The target is a SPOR domain-containing protein from Rhodobacterales, and the sequence used here may cover only one of its domains. Its binding site spans several strands, the neighbouring loops and one face of a helix.

Target sequence: MQDVDPDTIPAGTRLVQLGAYDSPDVAKQEWDRLAARFGDYLAGKSRVIQLAESGGRNFYRLRAMGFADINDSRRFCSALVAERAECIPVSAK

The starting binder is a nanobody (VHH) with this sequence: QVQLQESGGGLVQAGGSLRLSCAASRSSSVIYEMNWYRQPPGMQRELVATIISFAFTDYADSVKGRFTISRDRARNTVYLQMNSLKPEDTGVYYCNARAYDLGDYTYYDYWGQGTQVTVSS

Every structure and outcome described here comes from computational prediction, and no binding has been measured.

At the start, the binder's CDR2 loop covers target Gly19, Ala20, Tyr21, Ser54, Arg57 and Phe59, and hydrogen-bonds to Glu86. CDR1 and CDR3 meet target Arg74, Val81, Ile88 and Pro89. Each trial alters the best binder so far, called the parent, and is compared with it.

Trial 1 changes leucine 102 to phenylalanine and aspartate 104 to threonine, both in CDR3, and the predicted effect is positive. Binder Leu102 touches only target Val81, whereas the larger ring also reaches Cys77 and Pro89. Position 104 has no persistent contact in either form. Fuller coverage of this nonpolar patch may help, but the trial does not separate the replacements. Both are carried forward.

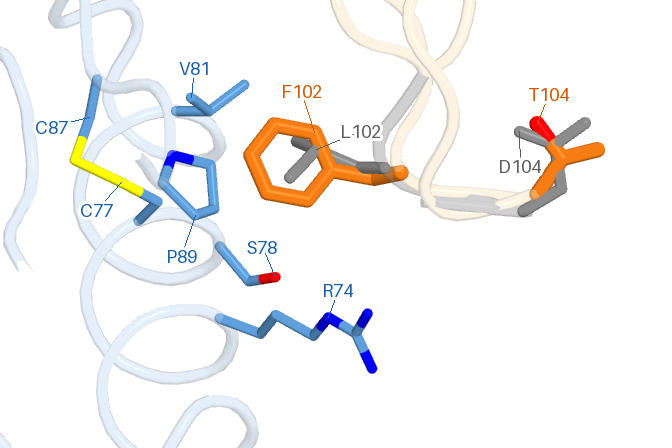
Leucine 102 to phenylalanine and aspartate 104 to threonine, with old side chains gray, new ones orange, and target residues including Cys77, Val81 and Pro89 blue. Here and below, any dashes link polar atoms that lie close in one sampled model; the description keeps to bonds found in a majority of the models.

Trial 2 combines tyrosine 32 to arginine in CDR1 with phenylalanine 56 to tyrosine in CDR2. Predicted affinity is far lower. In the parent, Tyr32 rests on target Ile88, and Phe56 lies against target Ser54, Arg57 and Phe59. The variant cannot be placed reliably, so its contacts are unknown, although a charge beside nonpolar Ile88 could be unfavorable.

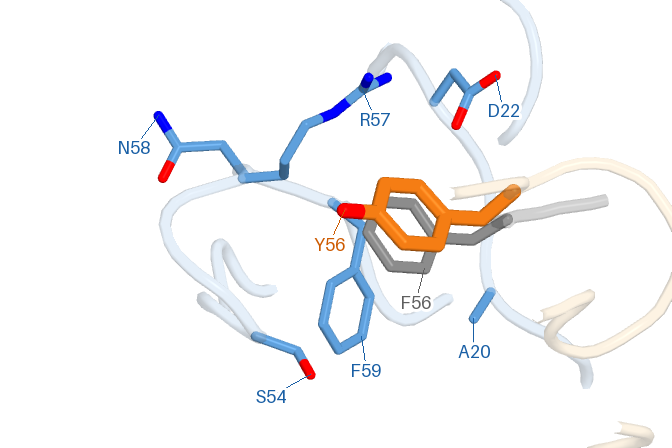
Phenylalanine 56 to tyrosine, near target Ser54, Arg57 and Phe59.

In trial 3, threonine 57 to valine in CDR2 leaves the ranking essentially unchanged, and the parent is retained. Both residues hydrogen-bond to target Arg57 through their backbone, which probably explains why the side-chain hydroxyl is dispensable.

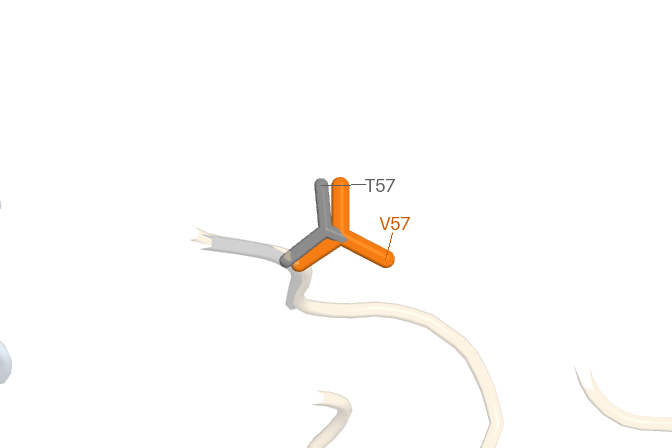
Threonine 57 to valine, with no target residue near enough to be drawn.

With tyrosine 100 to phenylalanine in CDR3, trial 4 ranks lower. Either ring sits against target Ile88 and Pro89, so the contacts do not explain the decline. The hydroxyl, the only difference between the two, appears to contribute in some other way.

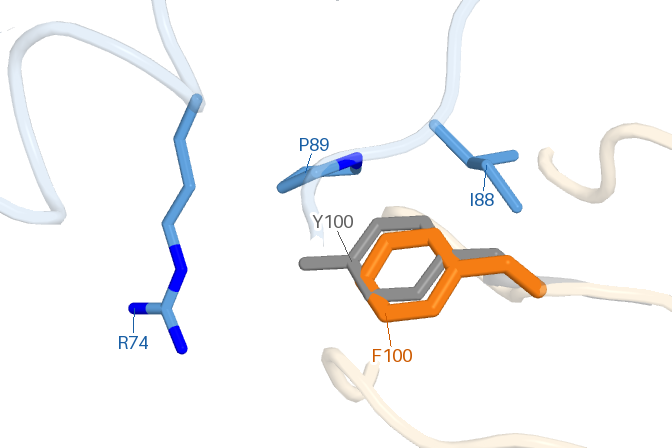
Tyrosine 100 to phenylalanine, beside target Arg74, Ile88 and Pro89.

Trial 5 pairs serine 53 to threonine in CDR2 with tyrosine 105 to phenylalanine in CDR3, and the modelled interaction gets much weaker. The parent's Ser53 fits against target Gly19 and Ala20 and hydrogen-bonds to Glu86, while its Tyr105 leans on target Arg74. No dependable binding mode emerges for the variant. Crowding by the added methyl group and loss of the tyrosine hydroxyl are both possible causes.

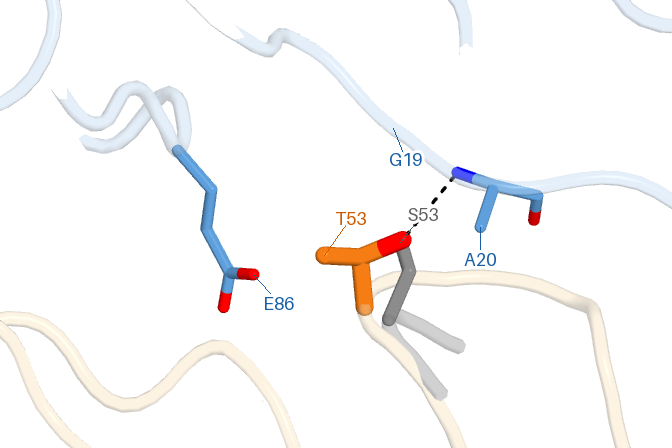
Serine 53 to threonine, with target Gly19, Ala20 and Glu86.

Trial 6, valine 30 to tyrosine in CDR1 with tyrosine 107 to histidine in CDR3, has a strongly negative predicted effect. Binder Val30 contacts target Val81 and Ile88 in the parent, and binder Tyr107 hydrogen-bonds to the backbone of target Pro89. A bulky ring may not fit at the first site, and the shorter histidine may not reach at the second, but the variant's position is too uncertain to tell.

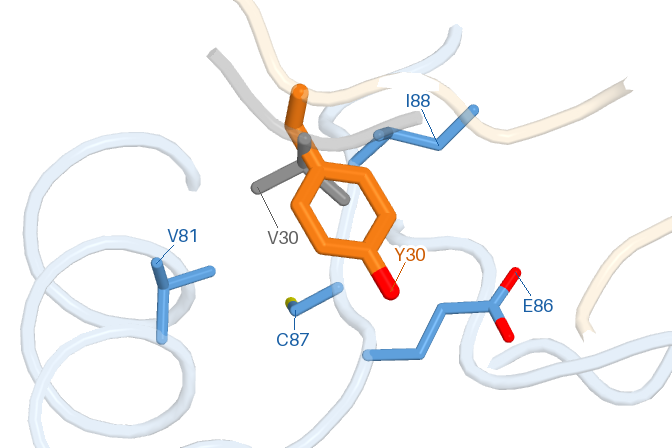
Valine 30 to tyrosine, near target Val81, Glu86 and Ile88.

Trial 7 changes tyrosine 32 to phenylalanine and phenylalanine 56 to tyrosine; the variant is predicted to bind far more weakly. With no reliable placement, the fate of the parent's contacts with target Ile88, Ser54, Arg57 and Phe59 is unknown. Binder Tyr56 is shared with trial 2 and is therefore suspect, but both trials also remove binder Tyr32.

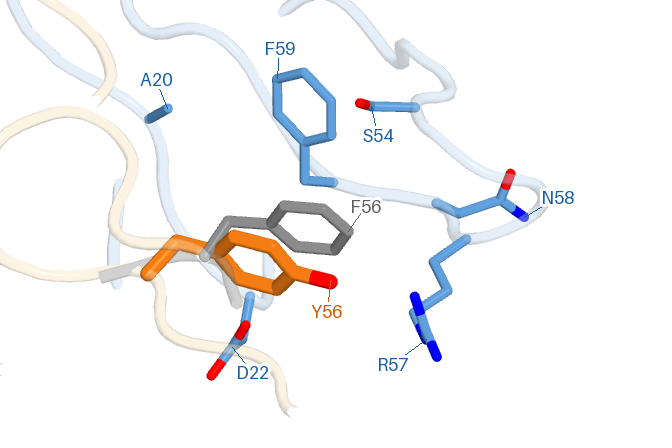
Phenylalanine 56 to tyrosine, among target Ala20, Ser54, Arg57 and Phe59.

In trial 8, tyrosine 100 to glycine and tyrosine 107 to glutamine together rank far lower. Glycine removes the ring that covers target Ile88 and Pro89, and glutamine may not reproduce the hydrogen bond to the Pro89 backbone. Glycine could also loosen CDR3, although the modelled complex is too uncertain to confirm any of these causes.

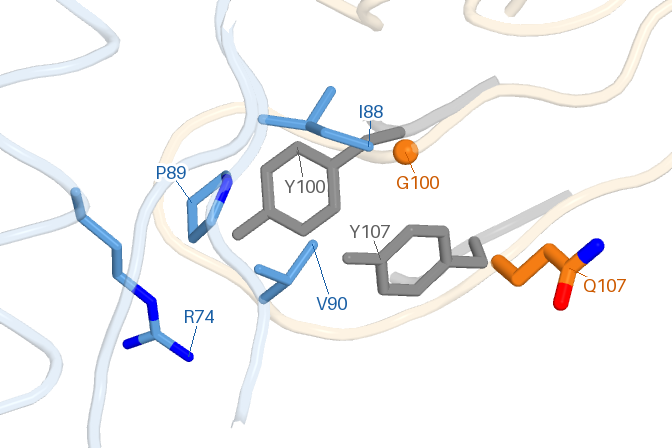
Tyrosine 100 to glycine and tyrosine 107 to glutamine, overlaid on the parent's pose beside target Arg74, Ile88, Pro89 and Val90.

Trial 9 joins phenylalanine 56 to leucine with tyrosine 105 to alanine, and predicted affinity is much lower. The binder gives up one ring against target Ser54, Arg57 and Phe59 and another against Arg74, and no longer adopts a well-defined orientation. Lost packing at either site could be responsible.

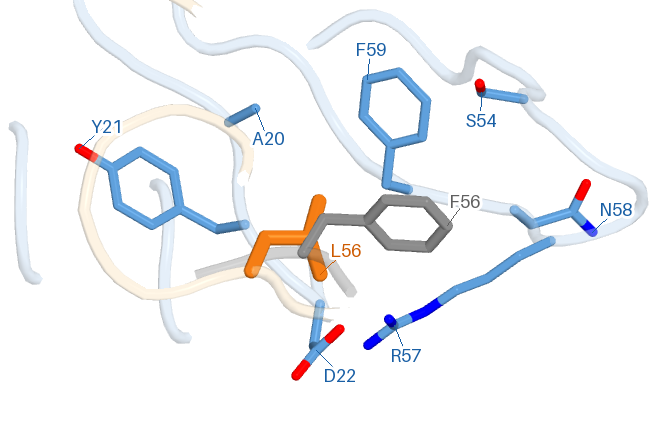
Phenylalanine 56 to leucine, with target Tyr21, Ser54, Arg57 and Phe59.

Trial 10 changes tyrosine 32 to threonine and, in CDR2, alanine 55 to arginine. The modelled interaction becomes far weaker. Threonine may fall short of target Ile88, while arginine puts a long, charged chain where a methyl group meets target Tyr21. The new contacts cannot be assigned with confidence.

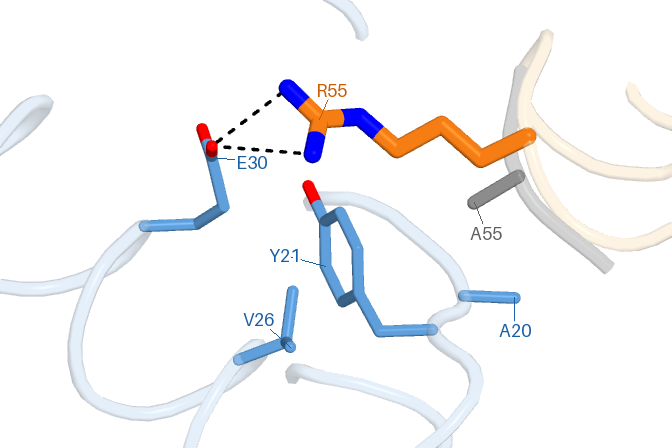
Alanine 55 to arginine, near target Ala20, Tyr21, Val26 and Glu30.

Trial 11 makes one replacement, serine 53 to asparagine, with a large negative predicted effect. The variant has no trustworthy placement, but the loss can be traced to this position. The space beside target Gly19 and Ala20 probably suits a very small side chain that can still hydrogen-bond to Glu86, a reading consistent with trial 5.

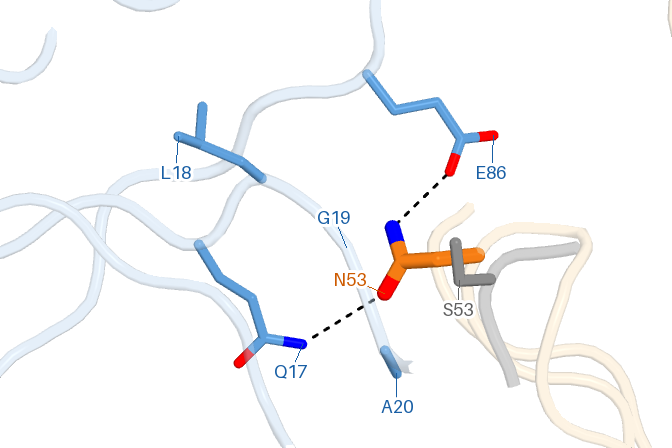
Serine 53 to asparagine, beside target Gly19, Ala20 and Glu86.

In trial 12, phenylalanine 56 to valine gives a design that is predicted to bind more tightly and becomes the parent. Valine keeps the contact with target Phe59 and exchanges Ser54 and Arg57 for Ala20 and Tyr21. Binder Ala55 loses its packing against target Tyr21, and binder Asp58 loses its salt bridge to target Arg57. A compact, branched side chain seems to fit this largely nonpolar surface well enough to outweigh those losses.

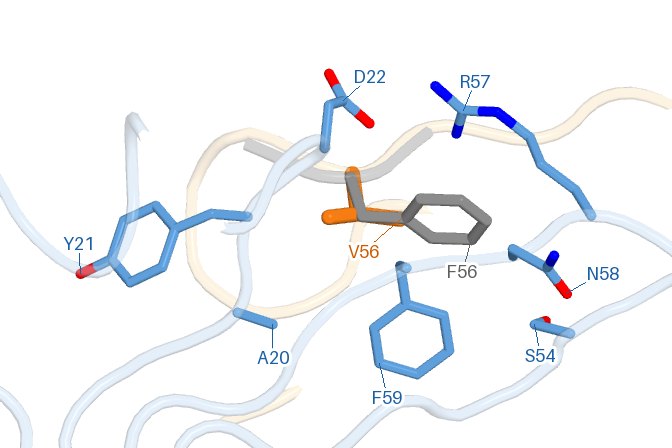
Phenylalanine 56 to valine, among target Ala20, Tyr21, Arg57 and Phe59.

Trial 13 changes aspartate 58 to asparagine in CDR2, and predicted affinity is higher. Without its salt bridge, binder Asp58 only grazes target Ser54 and Gly55. Asparagine hydrogen-bonds to the Ser54 backbone and settles against Gly55, plausibly because its amide can donate a hydrogen bond where a carboxylate cannot. The replacement is kept.

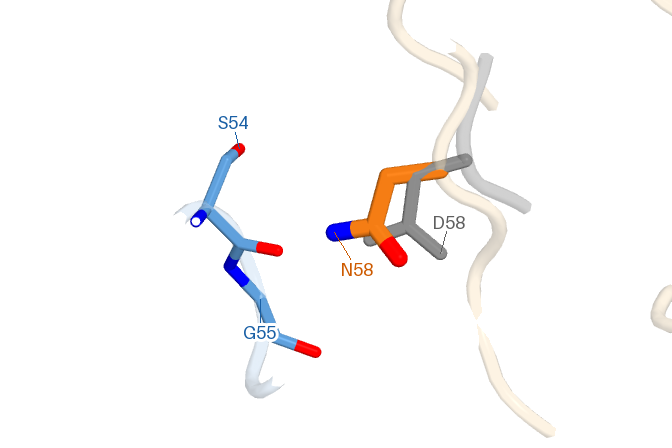
Aspartate 58 to asparagine, with target Ser54 and Gly55.

Trial 14 combines alanine 55 to serine with threonine 106 to glutamate in CDR3, and the modelled interaction gets stronger. Binder Ala55 makes only marginal contact with target Ala20 and Asp22, whereas serine hydrogen-bonds to the Ala20 backbone. Position 106 has no lasting contact before or after. The new bond is a plausible explanation, though an effect of the glutamate cannot be excluded. Both replacements pass into the parent.

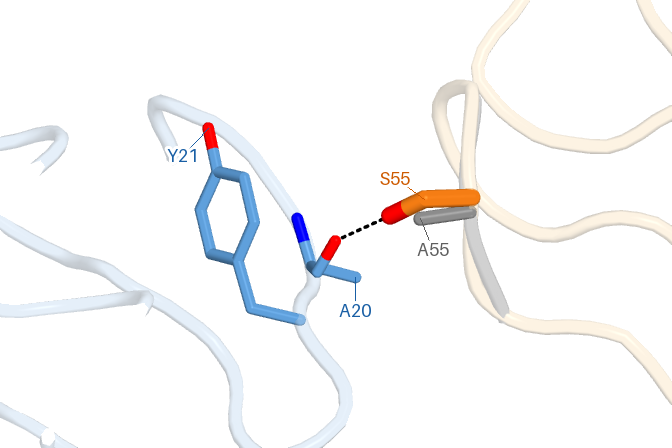
Alanine 55 to serine, beside target Ala20 and Tyr21.

Trial 15, threonine 50 to tryptophan with isoleucine 52 to tryptophan, both in CDR2, ranks far lower. Binder Thr50 only skims target Ser54, and tryptophan does little more at Ser54 and Gly55. Binder position 52 keeps target Phe59 but trades Ala20 for Ser54. Binder Asn58 also shifts, exchanging its packing against target Gly55 for a hydrogen bond to that residue's backbone and a contact with target Arg57. The added bulk appears to disturb the fit of CDR2 despite these new contacts.

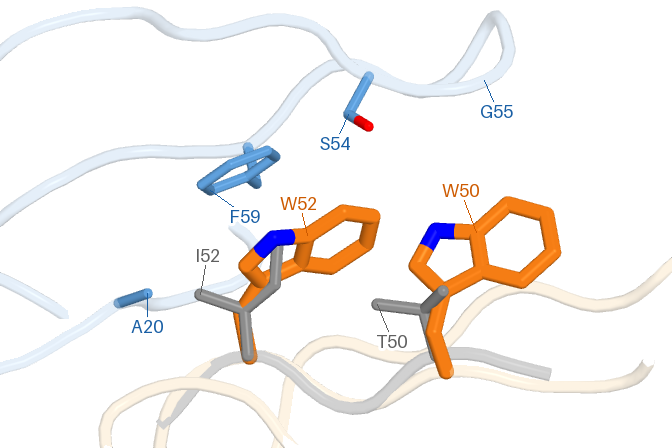
Threonine 50 to tryptophan and isoleucine 52 to tryptophan, near target Ala20, Ser54, Gly55 and Phe59.

Trial 16 returns phenylalanine 102 to leucine, and predicted affinity is about the same, so the parent stands. Leucine retains target Val81 but gives up Cys77 and Pro89. Binder Asn58 meanwhile gains a hydrogen bond to target Ser54 and loses its packing against Gly55. The ring's wider reach seems unnecessary in this background, which cautions against crediting it alone for trial 1.

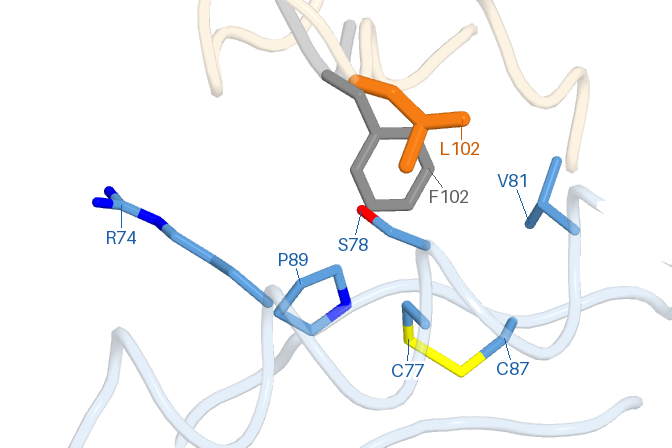
Phenylalanine 102 to leucine, with target Cys77, Val81 and Pro89.

The best design is the one from trial 14, which ranks far higher than the start and has a confidently predicted interface. It differs from the starting binder by Ser55, Val56, Asn58, Phe102, Thr104 and Glu106.

Final sequence: QVQLQESGGGLVQAGGSLRLSCAASRSSSVIYEMNWYRQPPGMQRELVATIISFSVTNYADSVKGRFTISRDRARNTVYLQMNSLKPEDTGVYYCNARAYDFGTYEYYDYWGQGTQVTVSS

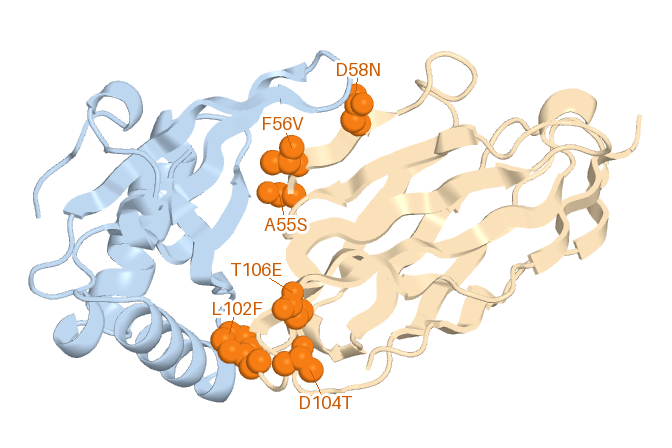
The final complex, with the target pale blue, the binder pale orange and the side chains that differ from the start as orange spheres.

Against this target, the predictions favor a CDR2 with compact side chains. The clearest evidence supports binder Ser53 beside target Gly19, Ala20 and Glu86, binder Val56 against target Ala20, Tyr21 and Phe59, and, with that valine present, a neutral amide at binder position 58 near the target Ser54 backbone. Paired replacements also suggest a small hydrogen-bonding residue at binder position 55 and retention of Ile52. Binder position 57 works through its backbone and accepts threonine or valine.

Across target Arg74, Val81, Ile88 and Pro89, the favored designs present nonpolar and aromatic side chains. Binder position 100 prefers tyrosine to phenylalanine, while 102 accepts phenylalanine or leucine. Binder Val30, Tyr32, Tyr105 and Tyr107 appear worth keeping, although none is tested alone. The predictions disfavor enlarging binder Ser53, placing tryptophans at both 50 and 52, and replacing the interface tyrosines, even with close chemical relatives.